Minibinder variants against a DUF6894 domain-containing protein

The binder covers a surface formed by a β-strand, a neighbouring helix and nearby loops on its target, a DUF6894 domain-containing protein from Methylobacteriaceae. Strand 2 of the 94-residue minibinder pairs with the target strand, while its helix 2 lies against the target helix.

Target sequence: MPRFFIDYQDGDHSLRDDDGDEYPSVEAARDAAIAALPDVGREAPPRDGRRRFAAYIRDEKGERLCTVTLNLEATCDPDRQEPNG

Starting binder: NNPTEPESLPAARERLLAAVDEAEGLEGRVEQTLLIPDFDADYALDIIETILNRIAEKGAQEITATLIIELVRDKNGELVRRVTFIFERKIPPN

Predicted complex (target, then binder):
């Protein structure tokens, strides 16, 4: 089975997948990344602001084949506004 | 496309699935804004996974989901959540 690498990004922080895993296809690796993104969102939910999570699927040559992005934005208190702007 | 009637998250899931299945715009953007009085963040994230999988099954290589949650007051001063789901399919650059 071919090997794919799923790198994750959470805002300014990244987690590079140096080991990879074997999948029957790039579509299978993509599906695994899609399944993981909501769990990242649950572990680091937005409170009052924006969070961006991305998953990048790479092959053994380092070529990025697929990208899945999750953007979360939340405003928790309509009576409270930041004094900027 | 500003909703005036509240909607449950299970109903929103069905509407989003129908929009994805029927829209030729899967190469572009699907956006729905909903008023959800009983918001459940975990359920909303499950919707995200469900819709991303449906779009991916159609062959997208770059897909983006955006979830915007606003706590707003309606005309009566009552707190409601206005939730926007945006799904985008992009053609990768050369």

All structures and effects on binding described here are computed estimates, not measurements. Edits always refer to binder residues, and each design is made from the incumbent, the best design so far.

1. V72M, on strand 2, yields a binder predicted to be equivalent to the incumbent, so the starting design stays. Binder Val72 only grazes target Pro78, and methionine finds no lasting partner, suggesting that this side chain contributes little.

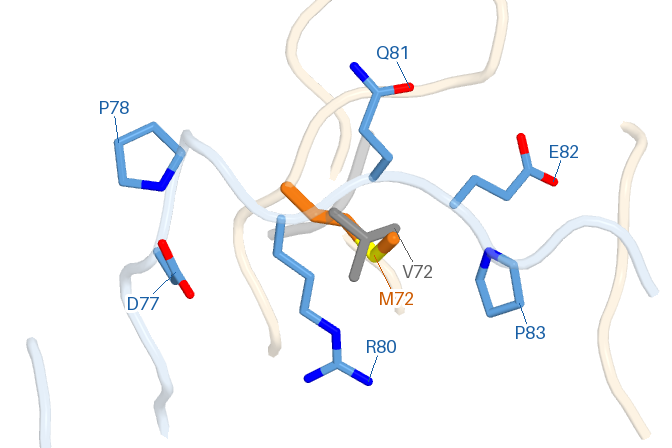
V72M, with the old side chain gray, the new one orange and target residues, including Asp77 and Pro78, blue. Each close-up shows one of several predicted models, with close polar atoms joined by dashes; the discussion ignores those that don't recur across predictions.

2. L52M, on helix 2, is predicted to enhance affinity and is carried forward. Binder Leu52 rests on target Ile34; methionine keeps that contact and also reaches target Leu37 and Val68. Its longer, flexible chain probably fills the hydrophobic space between the target's helix and strand better.

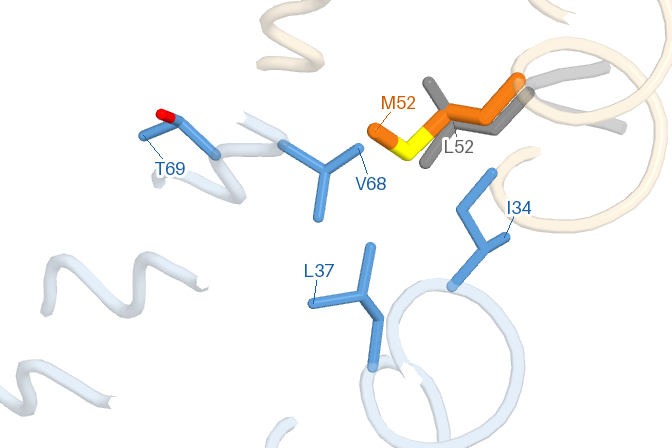
L52M beside target Ile34, Leu37 and Val68.

3. A56L versus the incumbent: far weaker in the prediction. On helix 2, binder Ala56 sits against target Arg30 and hydrogen-bonds to it through the backbone. Leucine adds contact with target Ile34 but loses that bond, perhaps because its bulk prevents a close approach.

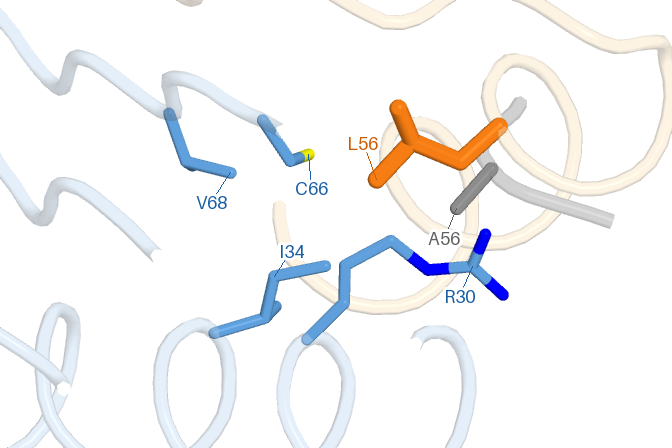
A56L beside target Arg30 and Ile34.

4. E49K+E62H+T66E is expected to bind more loosely than the incumbent. On helix 2, binder Lys49 keeps target Pro38 but loses Ala35. On strand 2, binder His62 gains packing with target Cys66 and Thr67 and a hydrogen bond to the latter. Binder Glu66 loses threonine's hydrogen bond to target Asn71 and lies near target Glu73. Repulsion there may contribute, though no edit is isolated.

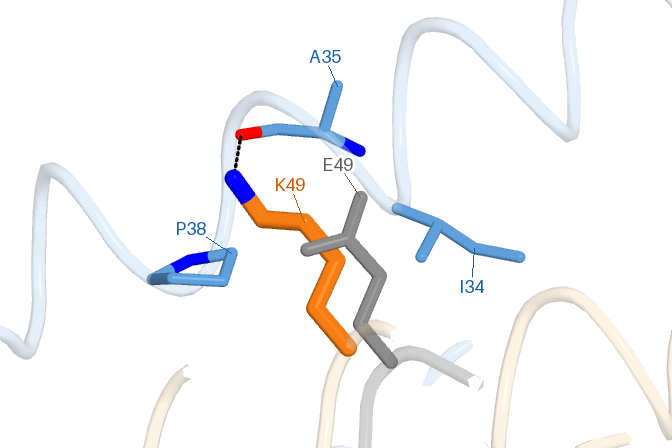
E49K beside target Ile34, Ala35 and Pro38.

5. Once Q61Y is introduced, predicted binding becomes tighter, and this design becomes the incumbent. Binder Gln61, on strand 2, offers only a backbone hydrogen bond to target Thr67. Tyrosine retains it, lies against target Glu27 and Cys66, and hydrogen-bonds to Glu27. The backbone of binder Ala60 also gains a bond to target Arg30. Together these plausibly secure this end of the strand.

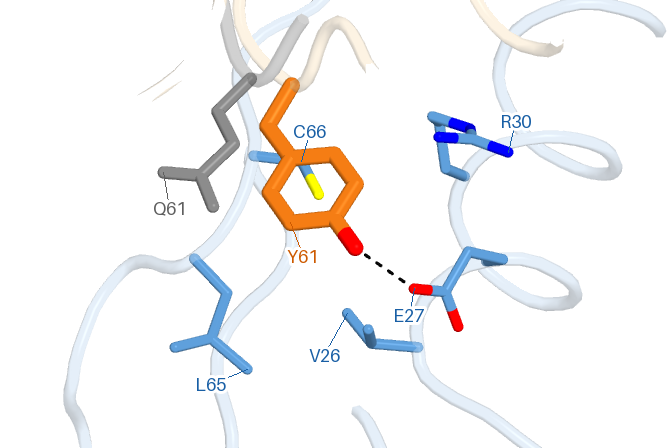
Q61Y beside target Glu27, Arg30 and Cys66.

6. Bearing D46Y+I48M+E49W on helix 2, the binder is predicted to bind far less strongly. Binder Tyr46 gives up aspartate's light contact with target Arg42, and binder Met48, like isoleucine, only brushes target Leu70. Binder Trp49 adds target Ile34 to the Pro38 contact, while binder Met52 loses target Val68. Crowding or the removal of negative charge could be responsible.

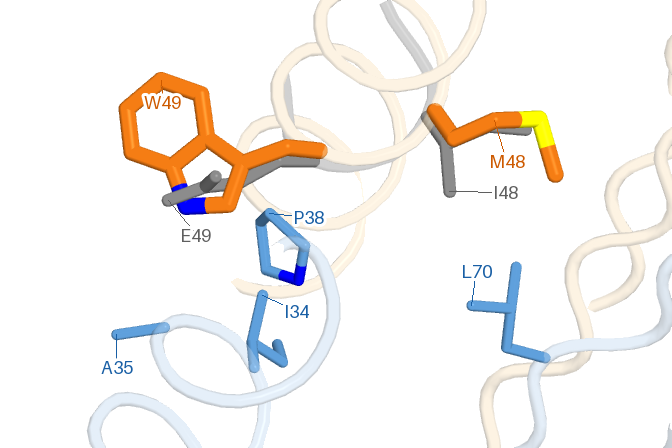
E49W and I48M beside target Ile34, Pro38 and Leu70.

7. I48N, on helix 2, yields a looser binder in the prediction. Asparagine meets target Leu70 more fully than isoleucine does, but a polar amide is probably a poor partner for that hydrophobic side chain. Binder Met52 also loses target Val68, and binder Ala60 its bond to target Arg30.

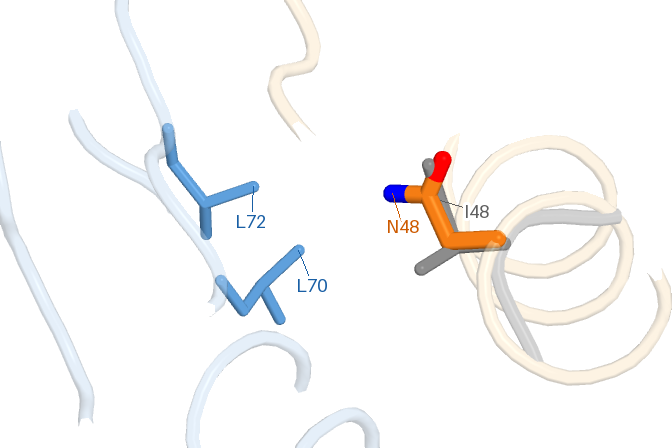
I48N beside target Leu70 and Leu72.

8. A65I, on strand 2, is computed to reduce affinity. The backbone bonds to target Thr69 and Asn71 persist, and both the new isoleucine and binder Ile48 settle against target Leu70. However, binder Ala60 loses its bond to target Arg30, so the added bulk may shift the fit elsewhere.

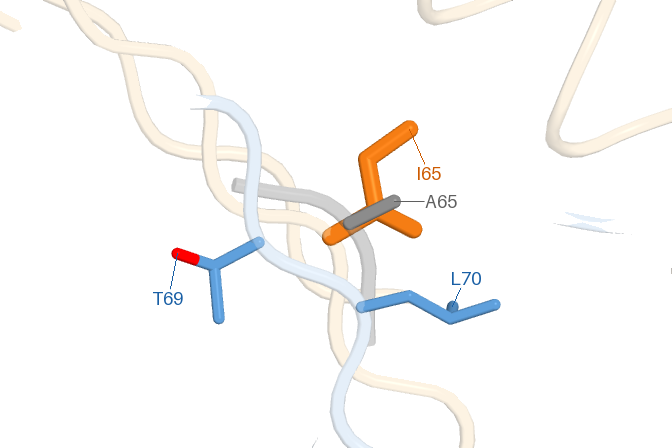
A65I beside target Thr69 and Leu70.

9. L67K versus the incumbent: weaker predicted binding. At this strand 2 position, both residues pair with the backbone of target Asn71 and Glu73 and lie against Leu72. Placing a charge beside that leucine is a likely cost, and the bond from binder Ala60 to target Arg30 disappears again.

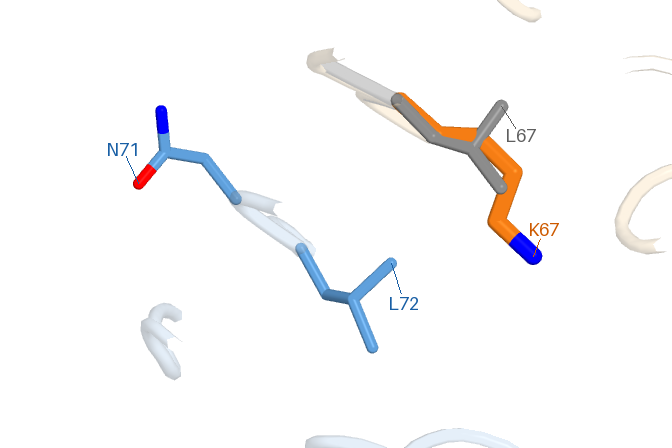
L67K beside target Asn71 and Leu72.

10. L45M is expected to be indistinguishable from the incumbent and is not kept. Binder Leu45, on helix 2, leans on target Arg42, and methionine extends to target Pro38 and Gly41 as well. The extra contact brings no evident benefit.

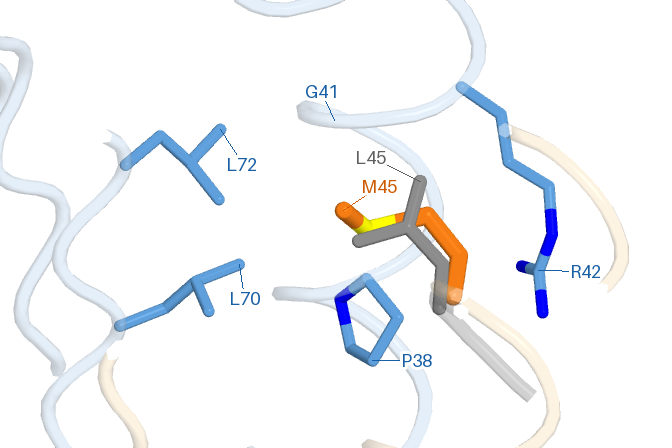
L45M beside target Pro38, Gly41 and Arg42.

11. Once L34F+A41Y+Y61M is introduced, modelled binding tightens, and all three edits are carried forward. Binder position 34, on strand 1, has no stable target contact before or after. On helix 2, where alanine had none either, binder Tyr41 hydrogen-bonds to the backbone of target Gly41 and covers target Gly41, Pro45 and Pro46. Binder Met61 trades target Glu27 for Arg30 while keeping Cys66 and Thr67. Binder Leu45 and Ile69 also gain target Gly41 and Ala74, respectively. Aromatic rings suit proline surfaces, making Tyr41 a plausible contributor, but the credit cannot be divided.

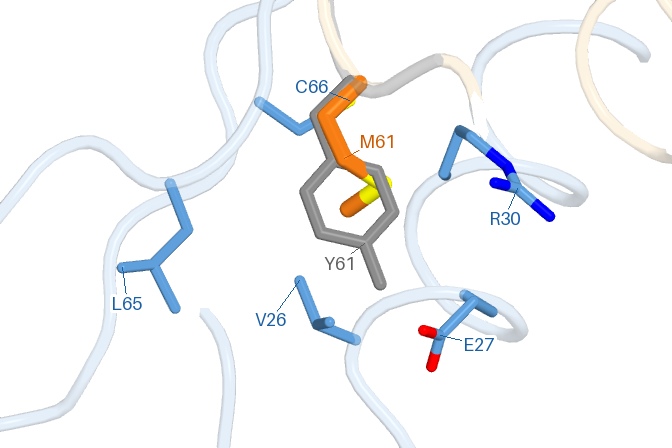
Y61M beside target Glu27, Arg30 and Cys66.

12. Bearing L45V+E49R+I63Y, the binder is computed to bind far less strongly. Binder Val45 exchanges target Gly41 for Pro38, which binder Arg49 contacts just as glutamate did. On strand 2, binder Tyr63 adds packing with target Ile34 and Val68. Yet binder Asp42 and Ala60 lose their backbone bonds to target Arg42 and Arg30, suggesting a disturbed fit across the interface.

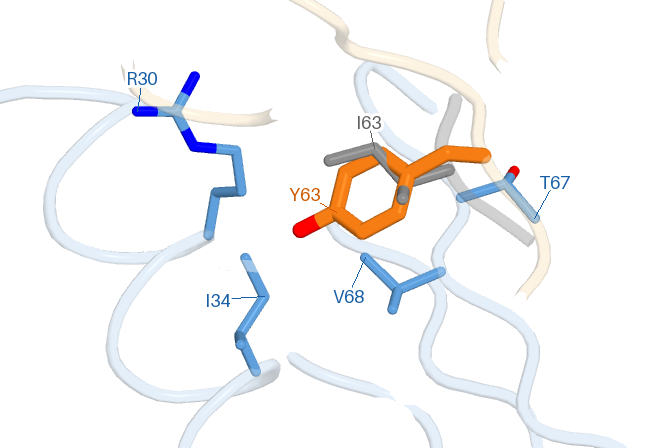
I63Y beside target Arg30, Ile34 and Val68.

13. A56D+M61Y+L71Y yields a binder predicted to be looser. Binder Asp56 replaces the backbone bond to target Arg30 with a salt bridge and touches Ile34, but approaches the like charge of target Asp31. Binder Tyr61 lacks methionine's packing this time. Binder Tyr71 spreads from target Pro78 onto Cys76 and Asp77 but loses strand pairing with target Thr75. Any of the three edits could be costly.

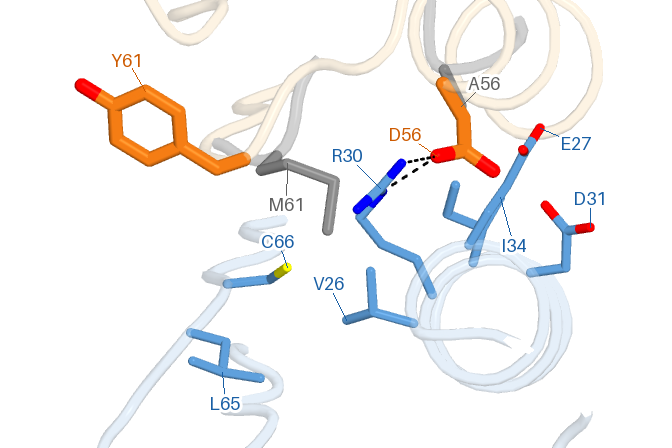
M61Y and A56D beside target Arg30, Asp31 and Cys66.

14. T66G, on strand 2, is predicted to be affinity-neutral and is not kept. Glycine gives up threonine's hydrogen bond and most of its contact with target Asn71, while binder Met52 shifts from target Val68 to Pro38. The threonine side chain thus appears dispensable.

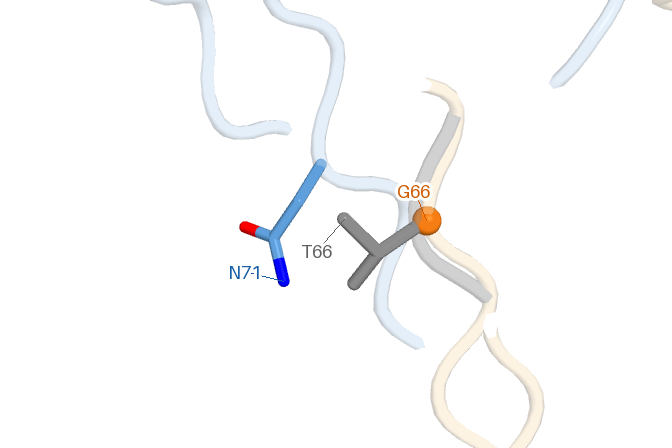
T66G beside target Asn71.

15. I48Y+A56S+E70S versus the incumbent: far weaker computed binding. Binder Tyr48 reaches target Ile34, Pro38 and Leu70, hydrogen-bonding to the Ile34 backbone. Binder Ser56 keeps target Arg30 and adds a bond to Asp31, while binder position 70 still only skims target Thr75. Binder Leu45, Glu49 and Met52 each lose a previous partner, so the large ring may be displacing its neighbours, though it is not tested alone.

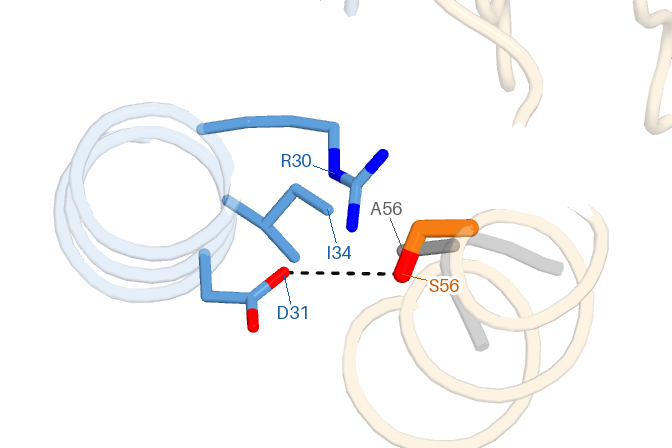
A56S beside target Arg30, Asp31 and Ile34.

16. E62T is expected to bind much like the incumbent, which stays. Glutamate and threonine both make only glancing contact with target Thr67, so this strand 2 side chain probably matters little.

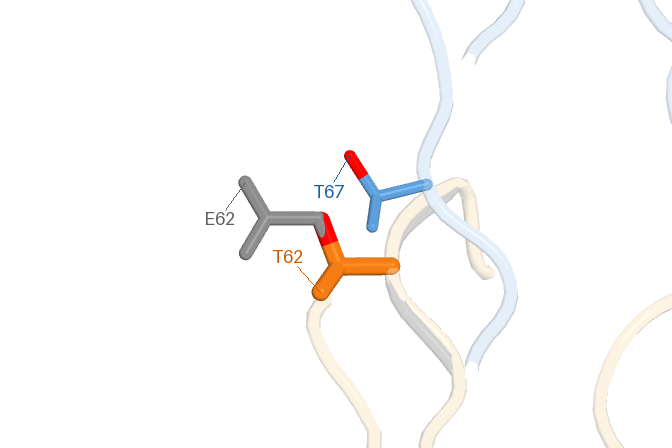
E62T beside target Thr67.

17. Once N2P is introduced, predicted binding is neither tighter nor weaker, and the edit is not kept. Neither residue at this loop position holds a target contact. Binder Ile69 loses target Ala74 without apparent cost.

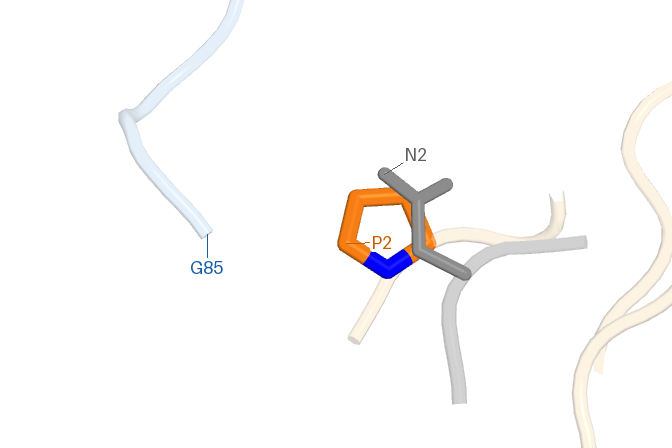
N2P with target Gly85.

18. Bearing I63Y alone, the binder is predicted to bind far less strongly. Tyrosine preserves isoleucine's backbone pairing with target Thr67 and Thr69 and adds packing with target Arg30 and Val68. As in design 12, binder Asp42 and Ala60 lose their backbone bonds to the target arginines. The ring is probably too large for this site, and could by itself account for that earlier result.

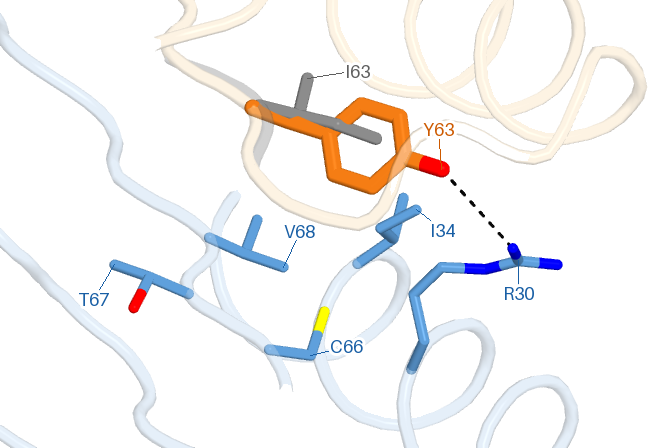
I63Y beside target Arg30, Thr67 and Val68.

The best overall is design 11, which carries L34F+A41Y+L52M+Q61M relative to the start. It is predicted to bind far better than the starting binder, with a confidently modelled interface.

Final binder: NNPTEPESLPAARERLLAAVDEAEGLEGRVEQTFLIPDFDYDYALDIIETIMNRIAEKGAMEITATLIIELVRDKNGELVRRVTFIFERKIPPN

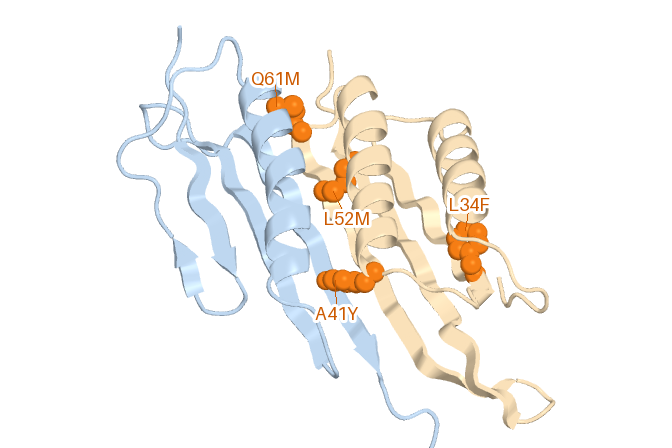
The final complex, with the target pale blue, the binder pale orange and side chains that differ from the start as orange spheres.

What does this target want from a binder? The predictions favor an unbroken strand pairing, with binder positions 61, 63, 65, 67, 69 and 71 bonded to the target backbone from Thr67 to Thr75. Along that strand they favor a side chain at 61 that reaches target Cys66, such as methionine or tyrosine, isoleucine over tyrosine at 63, a small alanine at 65, and leucine over lysine at 67. Binder positions 62, 66 and 72 tolerate the single edits tried.

On the binder's helix 2, the predictions favor methionine at 52 against target Ile34 and Val68, alanine at 56 beside target Arg30, isoleucine at 48, and leucine or methionine at 45. The best design also places binder Tyr41 against the target's loop prolines and binder Asp42 and Asp46 in salt bridges with target Arg42, although their separate contributions are untested.

The predictions argue against extra bulk at binder positions 56, 63 and 65, polar or charged groups against target Leu70 and Leu72, and, less certainly, acidic groups near target Asp31 and Glu73. Added contacts appear to help only when the existing fit, especially its backbone hydrogen bonds, is preserved.